Side-chain replacements in a nanobody modelled against a TetR family regulator domain

The target is a TetR family transcriptional regulator C-terminal domain-containing protein from Erwiniaceae.

Target sequence: MCRFAPARQYHFRCPALSTLAARLAPLLWARQWVEIMAESARNPALQQTFIASDIAMRQGIAEIIAQGIVAGEFRHDINTDGMTIMLFALVDGLTGRKAINKDFSVEPDLPAFRDTLRRLLC

Starting nanobody, numbered sequentially rather than by an antibody scheme: EVQLVESGGGLVQPGGSLRLSCAASGYTFSILATGWYRQAPGKGREFVAAITAGGITNYADSVKGRFTISRDNSKNTVYLQMNSLRAEDTAVYYCAAVTSGYPSKIYWGQGTQVTVSS

Here is the predicted structure of the unmutated complex.
Amino acid sequence: MCRFAPARQYHFRCPALSTLAARLAPLLWARQWVEIMAESARNPALQQTFIASDIAMRQGIAEIIAQGIVAGEFRHDINTDGMTIMLFALVDGLTGRKAINKDFSVEPDLPAFRDTLRRLLC
Amino acid sequence: EVQLVESGGGLVQPGGSLRLSCAASGYTFSILATGWYRQAPGKGREFVAAITAGGITNYADSVKGRFTISRDNSKNTVYLQMNSLRAEDTAVYYCAAVTSGYPSKIYWGQGTQVTVSS
């Protein structure tokens, strides 16, 4: 199963994991998201746009996790909503550090990132 | 709690078709994904197909091109159209679903028998 697959084989054996990694990777480059979060915290005019975008992104990720659970790829004891929140917290933290420190390097195909997702979900 | 009820099973000749239904009720959360598993006598339960709320589908290799999963949100129902049935497809078919909320567990239906025989 996905838990013991070699990293180079995740795409063939772990389609939900591969889809999840591919969906989260672009968010690591979303520097604008950090700026929107900060302004939305103090500007009511922007809050509804932020909340709507956040809900839509979280729904998409939750559906991929649920697909993996139903297909037997991911553990059946995952709290889907809770896991989604944790994954966005991880991505937001990485994006925030990258937005401030131009030398901070997080590549979407970084083996540690993918291995972390595997260990959390499988 | 979520309740899943399968229907549409029965006896069919090889090469025939059946359409299974999985109706969901009794929930206060969104269903994020629904799928079908099957279990033949003396074997483990195996994945057949799944569909997400957004319409993304996934199939086991053994059924690709023969089975189609679909959903009707107005009826809270997921369908499995099974074409070109073979003796090897004989099994009890179970619906499974994952909802939003906590705890997020797979919920299972009672199963419906599909028998492919001459």

All structures and changes in binding described here are computed predictions, and none is measured.

The first candidate carries A33→L in the binder's CDR1, and the predicted effect is negative. The alanine rests against target A66, whereas the leucine version cannot be placed on the target with confidence. A larger side chain may not fit against this helix, though that is an inference without a reliable structure. The starting design remains the incumbent.

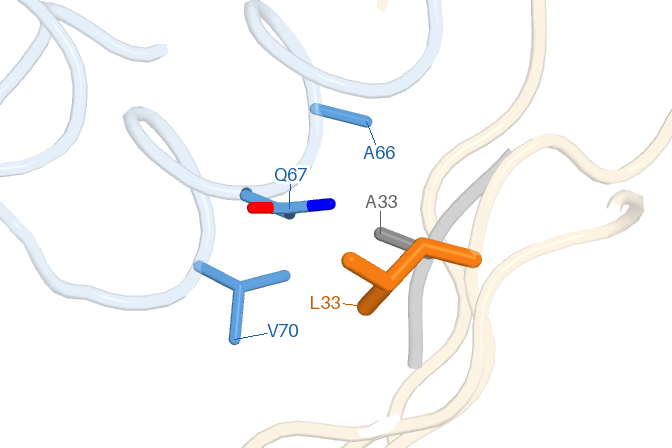
A33→L is shown near target A66, Q67 and V70, with the old side chain gray, the new one orange and target residues blue. Throughout, dashed lines are the polar contacts of just the one model drawn; the discussion ignores those that don't recur across predictions.

The next candidate makes the replacement N58→D in CDR2, with a strongly positive predicted effect. The asparagine only grazes target Q67 and A71, and the aspartate grazes these and P15. Such light contacts do not explain the gain. The added negative charge may suit a region near target R3, but no salt bridge to D58 appears. This candidate becomes the incumbent.

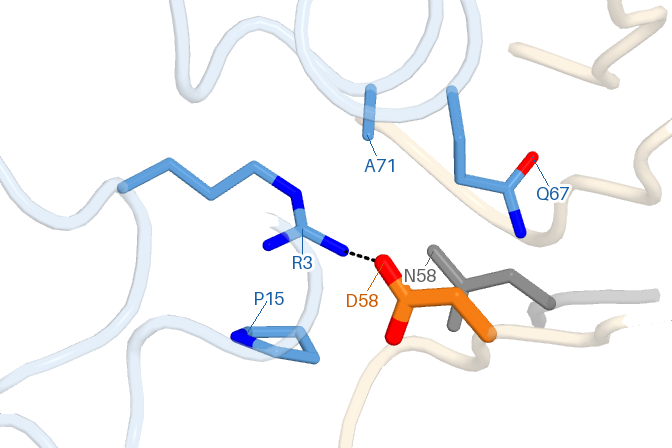
N58→D is shown with target R3, P15, Q67 and A71.

For A33→V in CDR1, the predicted effect is strongly negative. The alanine's contact with target A66 gives way to an uncertain binding arrangement. Valine is smaller than leucine but branches close to the backbone, so even modest extra bulk appears unwelcome here. A33 is retained.

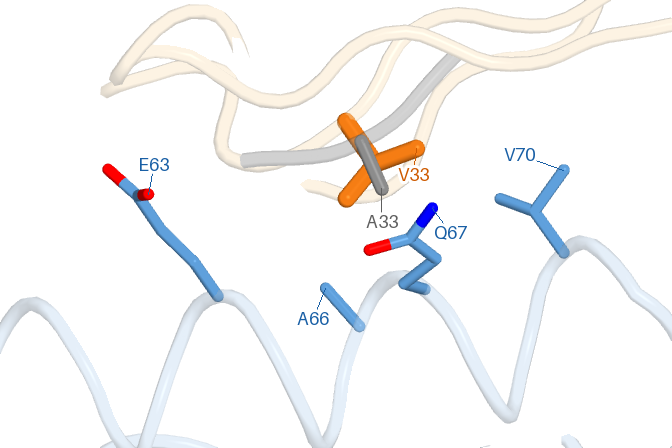
A33→V is shown with target E63, A66, Q67 and V70.

Replacement S104→N in CDR3 has a positive predicted effect. The serine hydrogen-bonds to the backbone of target I78 and T80 and makes a further bond to T80. The asparagine keeps a hydrogen bond to T80 and lies against that residue, but the bonds to the target backbone are lost, as is the one from the backbone of binder G101 to target D81. Closer packing may compensate, although the contacts do not clearly account for the improvement. The incumbent now carries D58 and N104.

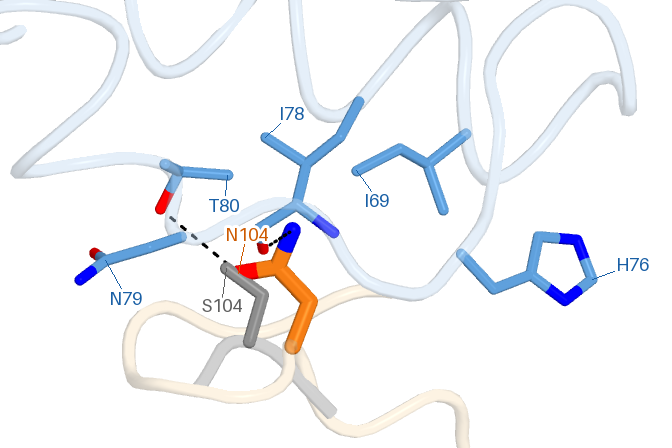
S104→N is shown with target I69, H76, I78, N79 and T80.

With G35→V in CDR1, the predicted effect is strongly negative. The glycine sits at the edge of contact with target V70, and the valine version yields no dependable model of the complex. The absence of a side chain probably leaves room that V70 needs. The glycine stays.

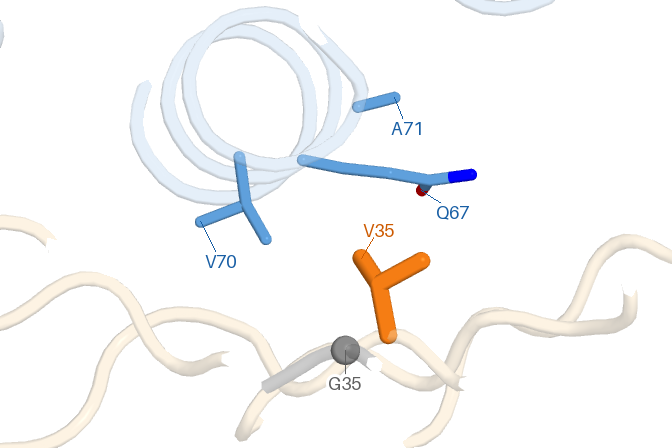
G35→V is shown with target Q67, V70 and A71.

The predicted effect of I51→V in CDR2 is neutral. The isoleucine hydrogen-bonds to target Q67 through its backbone, while the valine only brushes Q67. This position usually faces the nanobody core, where one branched hydrophobic residue can plausibly stand in for another. The incumbent is unchanged.

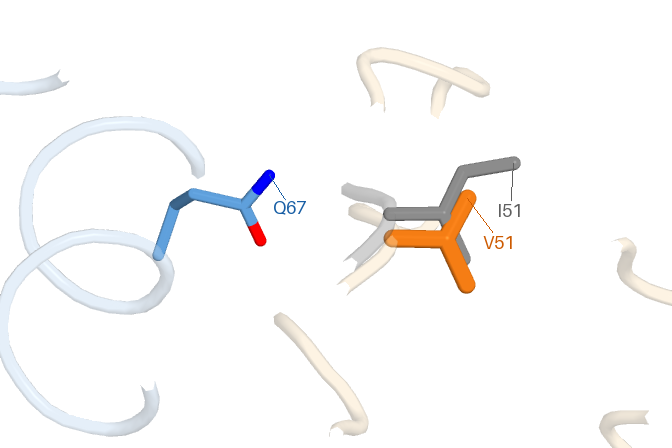
I51→V is shown with target Q67.

A candidate with A53→V in CDR2 gives a negative predicted effect. Both side chains lie against target E63, but the surrounding contacts shift. Binder A33 gains contact with target V70, and binder T52 and G101 gain hydrogen bonds to target E63 and D81, respectively. Meanwhile, binder L32 leaves target E63, and binder A33 and I51 lose their contact and backbone bond with target Q67. The larger residue seems to unseat the loops from the helix, and it is not kept.

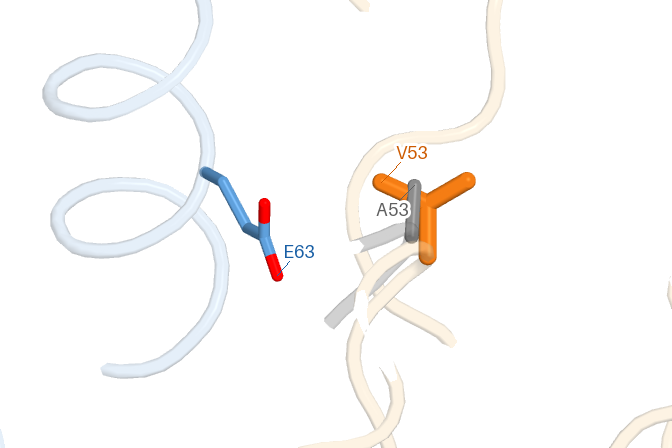
A53→V is shown with target E63.

A33→L is then tested on the incumbent carrying D58 and N104, and its predicted effect is strongly negative. The alanine here touches target A66 and Q67, while the leucine again leaves the binder without a reliable placement. The apparent size limit persists in this background, so A33 remains.

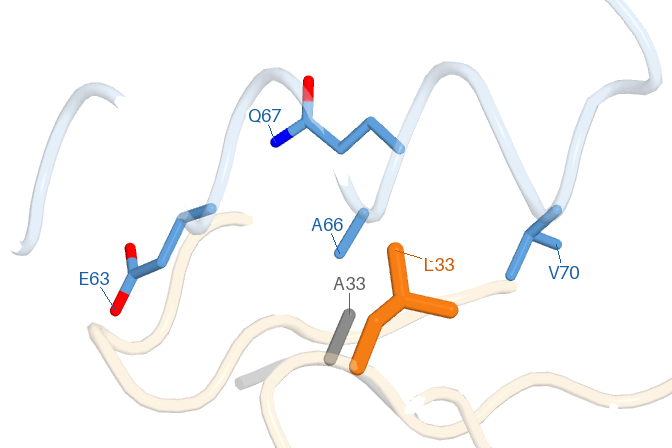
A33→L is shown with target E63, A66, Q67 and V70.

Lengthening the acidic CDR2 side chain through D58→E leaves the prediction essentially unchanged. The glutamate preserves the aspartate's contact with target P15 and forms a salt bridge with R3, but it also approaches the negatively charged target E73. Binder G101 regains its backbone bond to target D81, while the hydrogen bonds from binder I51 to target Q67 and from binder N104 to target T80 disappear. Gains and losses plausibly cancel, and the incumbent keeps D58.

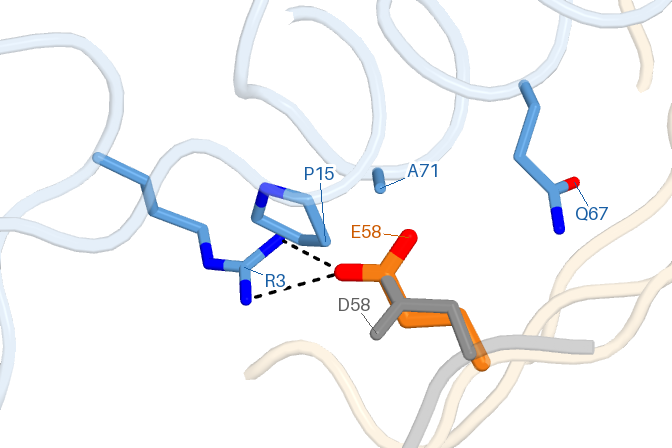
D58→E is shown with target R3, P15, Q67 and A71.

For Y102→G in CDR3, the predicted effect is positive. The tyrosine lies against target I78 and N79, whereas the glycine makes no persistent contact. Its neighbours adjust: binder S100 gains a hydrogen bond to target D81, and binder N104 trades its bond to target T80 for contact with D77 and I78. Removing the ring and freeing the backbone may let CDR3 settle more closely along this target loop. The new incumbent carries D58, G102 and N104.

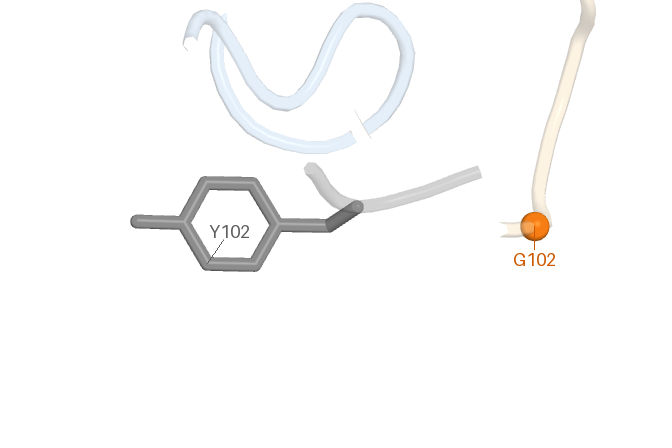
Y102→G is shown with the old binder laid onto the new pose and no target residue near enough to be drawn.

The candidate bearing G54→E in CDR2 has a strongly negative predicted effect. The backbone hydrogen bond to target E63 survives, but the new side chain presses against E63, bringing negative charges together. Binder T52 and A53 lose contact with E63, and binder N104 leaves target D77, while binder A33, F47 and A50 meet target V70. Repulsion and added bulk probably both contribute, and G54 is retained.

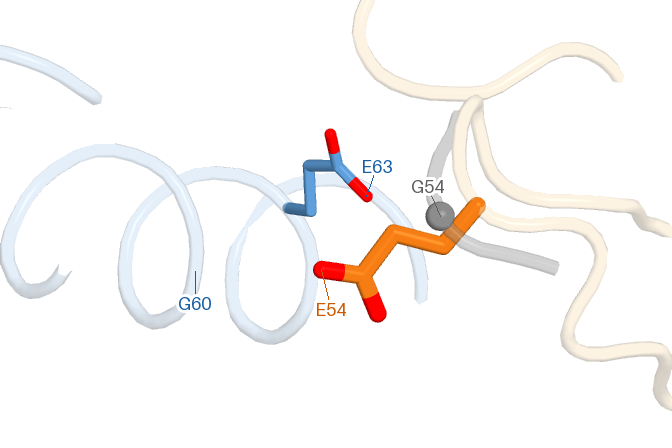
G54→E is shown with target G60 and E63.

When A33→V is made in the current incumbent, the predicted effect is again strongly negative. This time the valine can be modelled in place, keeping the alanine's contacts with target A66 and Q67 and adding V70. However, binder L32 and A53 lose contact with target E63, and binder I56 loses its backbone bond to target Q67. A larger residue appears to prop neighbouring residues off the helix, consistent with the other replacements at this position. The incumbent stands.

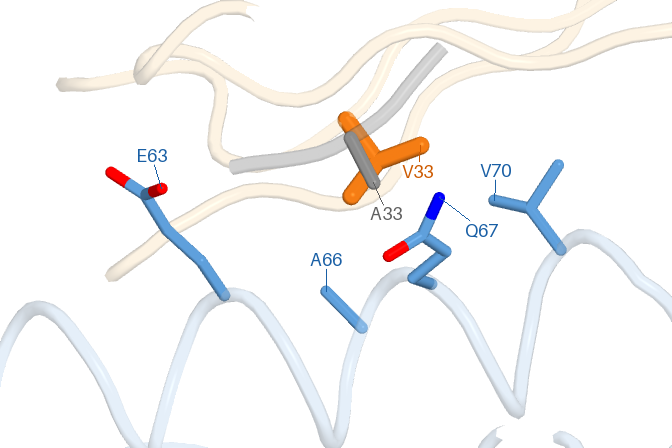
A33→V is shown with target E63, A66, Q67 and V70.

T52→I in CDR2 produces a strongly negative predicted effect. The threonine sits against target E63 and Q67, and with isoleucine no convincing arrangement emerges. A small hydroxyl-bearing residue presumably suits these polar partners better than a larger hydrocarbon, although size and polarity cannot be separated here. T52 stays.

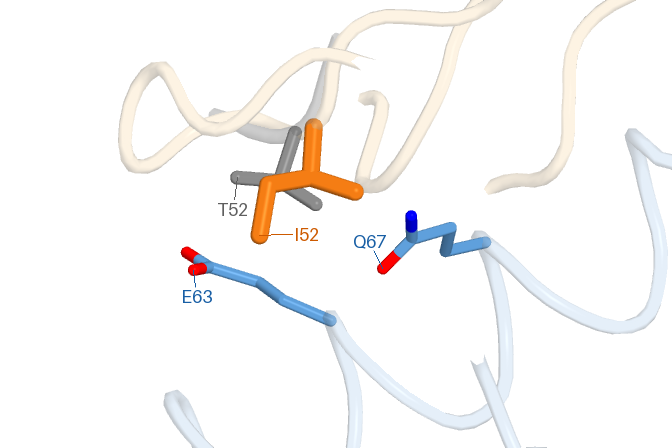
T52→I is shown with target E63 and Q67.

With G54→L in CDR2, the predicted effect is negative. The leucine keeps the glycine's backbone bond to target E63 and adds side-chain contact with it. Binder T52 gains a hydrogen bond to E63, but binder A53 loses contact, as it does with glutamate at position 54. Since an uncharged residue is also unfavourable, this turn likely prefers glycine's small size or flexibility, with negative charge an additional penalty. The replacement is dropped.

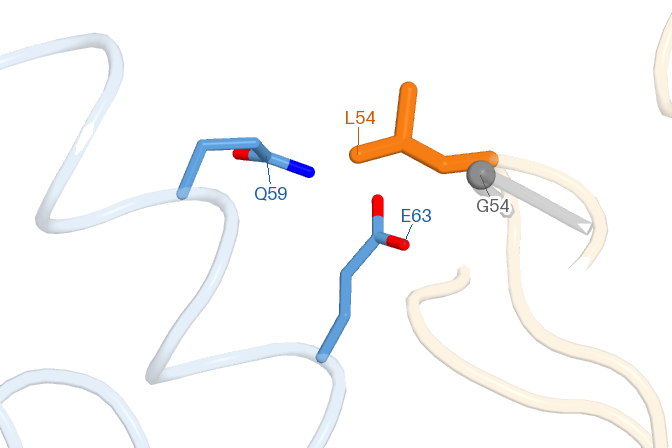
G54→L is shown with target Q59 and E63.

The predicted effect of I106→F in CDR3 is negative. Both residues contact target I69 and H76, so the ring finds no new partner. Binder A33 reaches target V70, but binder L32, T52 and A53 all separate from target E63. The larger side chain may tilt the binder away from that end of the helix. The incumbent retains I106.

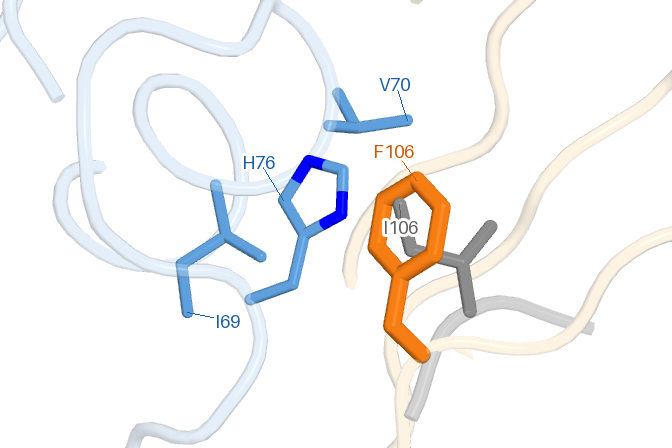
I106→F is shown with target I69, V70 and H76.

Replacement S100→G in CDR3 is neutral in its predicted effect. The serine hydrogen-bonds to target D81, while the glycine only skims T80 and D81. The bond thus appears to contribute little, perhaps because water competes for the same groups. The incumbent keeps its serine.

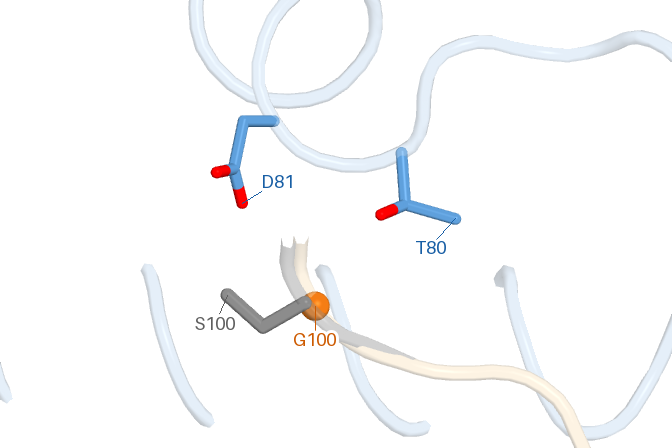
S100→G is shown with target T80 and D81.

For K105→I in CDR3, the predicted effect is strongly negative. The lysine makes only glancing contact with target H76, whereas the isoleucine lies against I69, H76, D77 and I78. At the same time, binder N104 loses D77 and I78, and binder S100 loses its bond to target D81. The hydrophobic side chain seems to turn into the interface and displace its neighbours, and losing a positive charge near acidic target residues may also matter. K105 is kept.

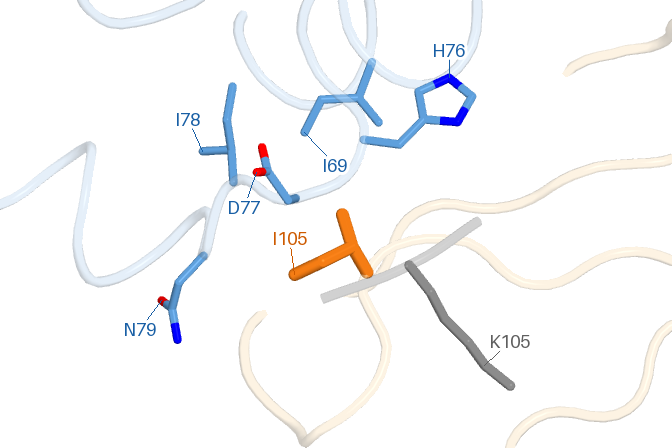
K105→I is shown with target I69, H76, D77, I78 and N79.

A candidate with I51→Y in CDR2 shows a strongly negative predicted effect. The isoleucine now only brushes target Q67, and the tyrosine has no lasting target contact. Binder L32 loses target E63 and T80, and binder T52 loses E63, although binder A33 gains target V70 and binder N104 bonds to target N79. Given that valine is tolerated, the bulky ring probably distorts the support beneath CDR2. The incumbent is unchanged.

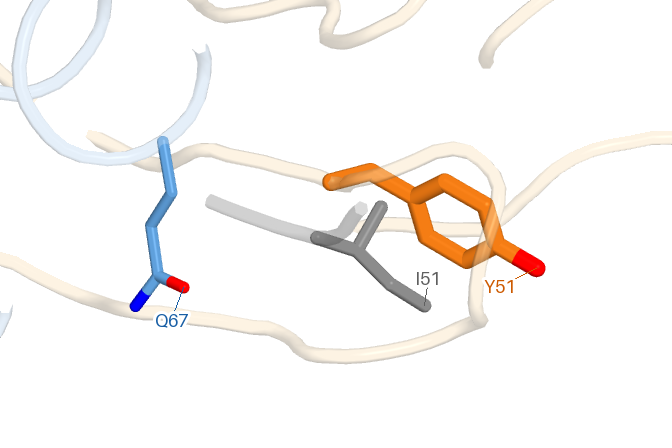
I51→Y is shown with target Q67.

With A50→L in CDR2, the predicted effect is negative. The alanine lightly touches target Q67 and V70, and the leucine presses against both and A71. Binder A33 gains target V70 and binder N104 bonds to target N79, but binder A53, I56 and N104 lose their respective links to target E63, Q67 and D77. Filling this space appears to cost more in overall fit than it returns locally, so A50 is retained.

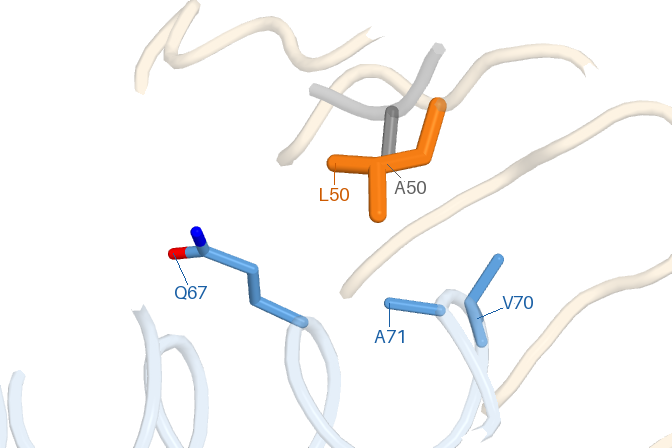
A50→L is shown with target Q67, V70 and A71.

The best design overall is the incumbent carrying N58→D, Y102→G and S104→N. Its predicted effect relative to the start is strongly positive, and the modelled interface has moderate confidence.

Final sequence: EVQLVESGGGLVQPGGSLRLSCAASGYTFSILATGWYRQAPGKGREFVAAITAGGITDYADSVKGRFTISRDNSKNTVYLQMNSLRAEDTAVYYCAAVTSGGPNKIYWGQGTQVTVSS

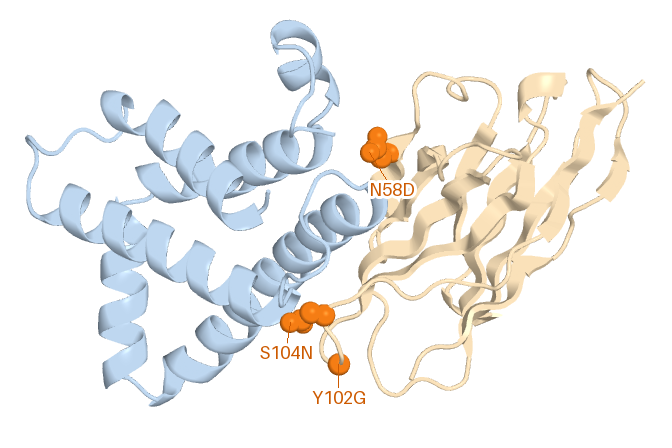
The final complex is shown with the target pale blue, the binder pale orange and side chains that differ from the start as orange spheres.

The predictions favour a binder that lies close along the target helix from A62 to A71. Binder L32, V98 and I106 provide aliphatic contact across target A62, A66, I69, V70, H76 and T80. In the framework, binder F47 covers target A71, Y37 hydrogen-bonds to the backbone of target V70 and G72, and D61 forms a salt bridge with target R13. Of these binder positions only 106 is varied, and there isoleucine is preferred to phenylalanine.

Facing target E63, A66, Q67 and V70, the favoured binder residues are small: A33, G35, A50, T52, A53 and G54, supported by isoleucine or valine at 51. An acidic residue suits binder position 58, near target R3 and P15. Along target D77 to D81, the predictions favour a flexible, polar CDR3 with G102, N104 and K105, with serine or glycine at 100. They disfavour added bulk against the helix, negative charge beside target E63 and isoleucine at binder position 105. Extra local contact is a poor guide on this surface, because it repeatedly comes with the loss of contacts elsewhere, especially at target E63.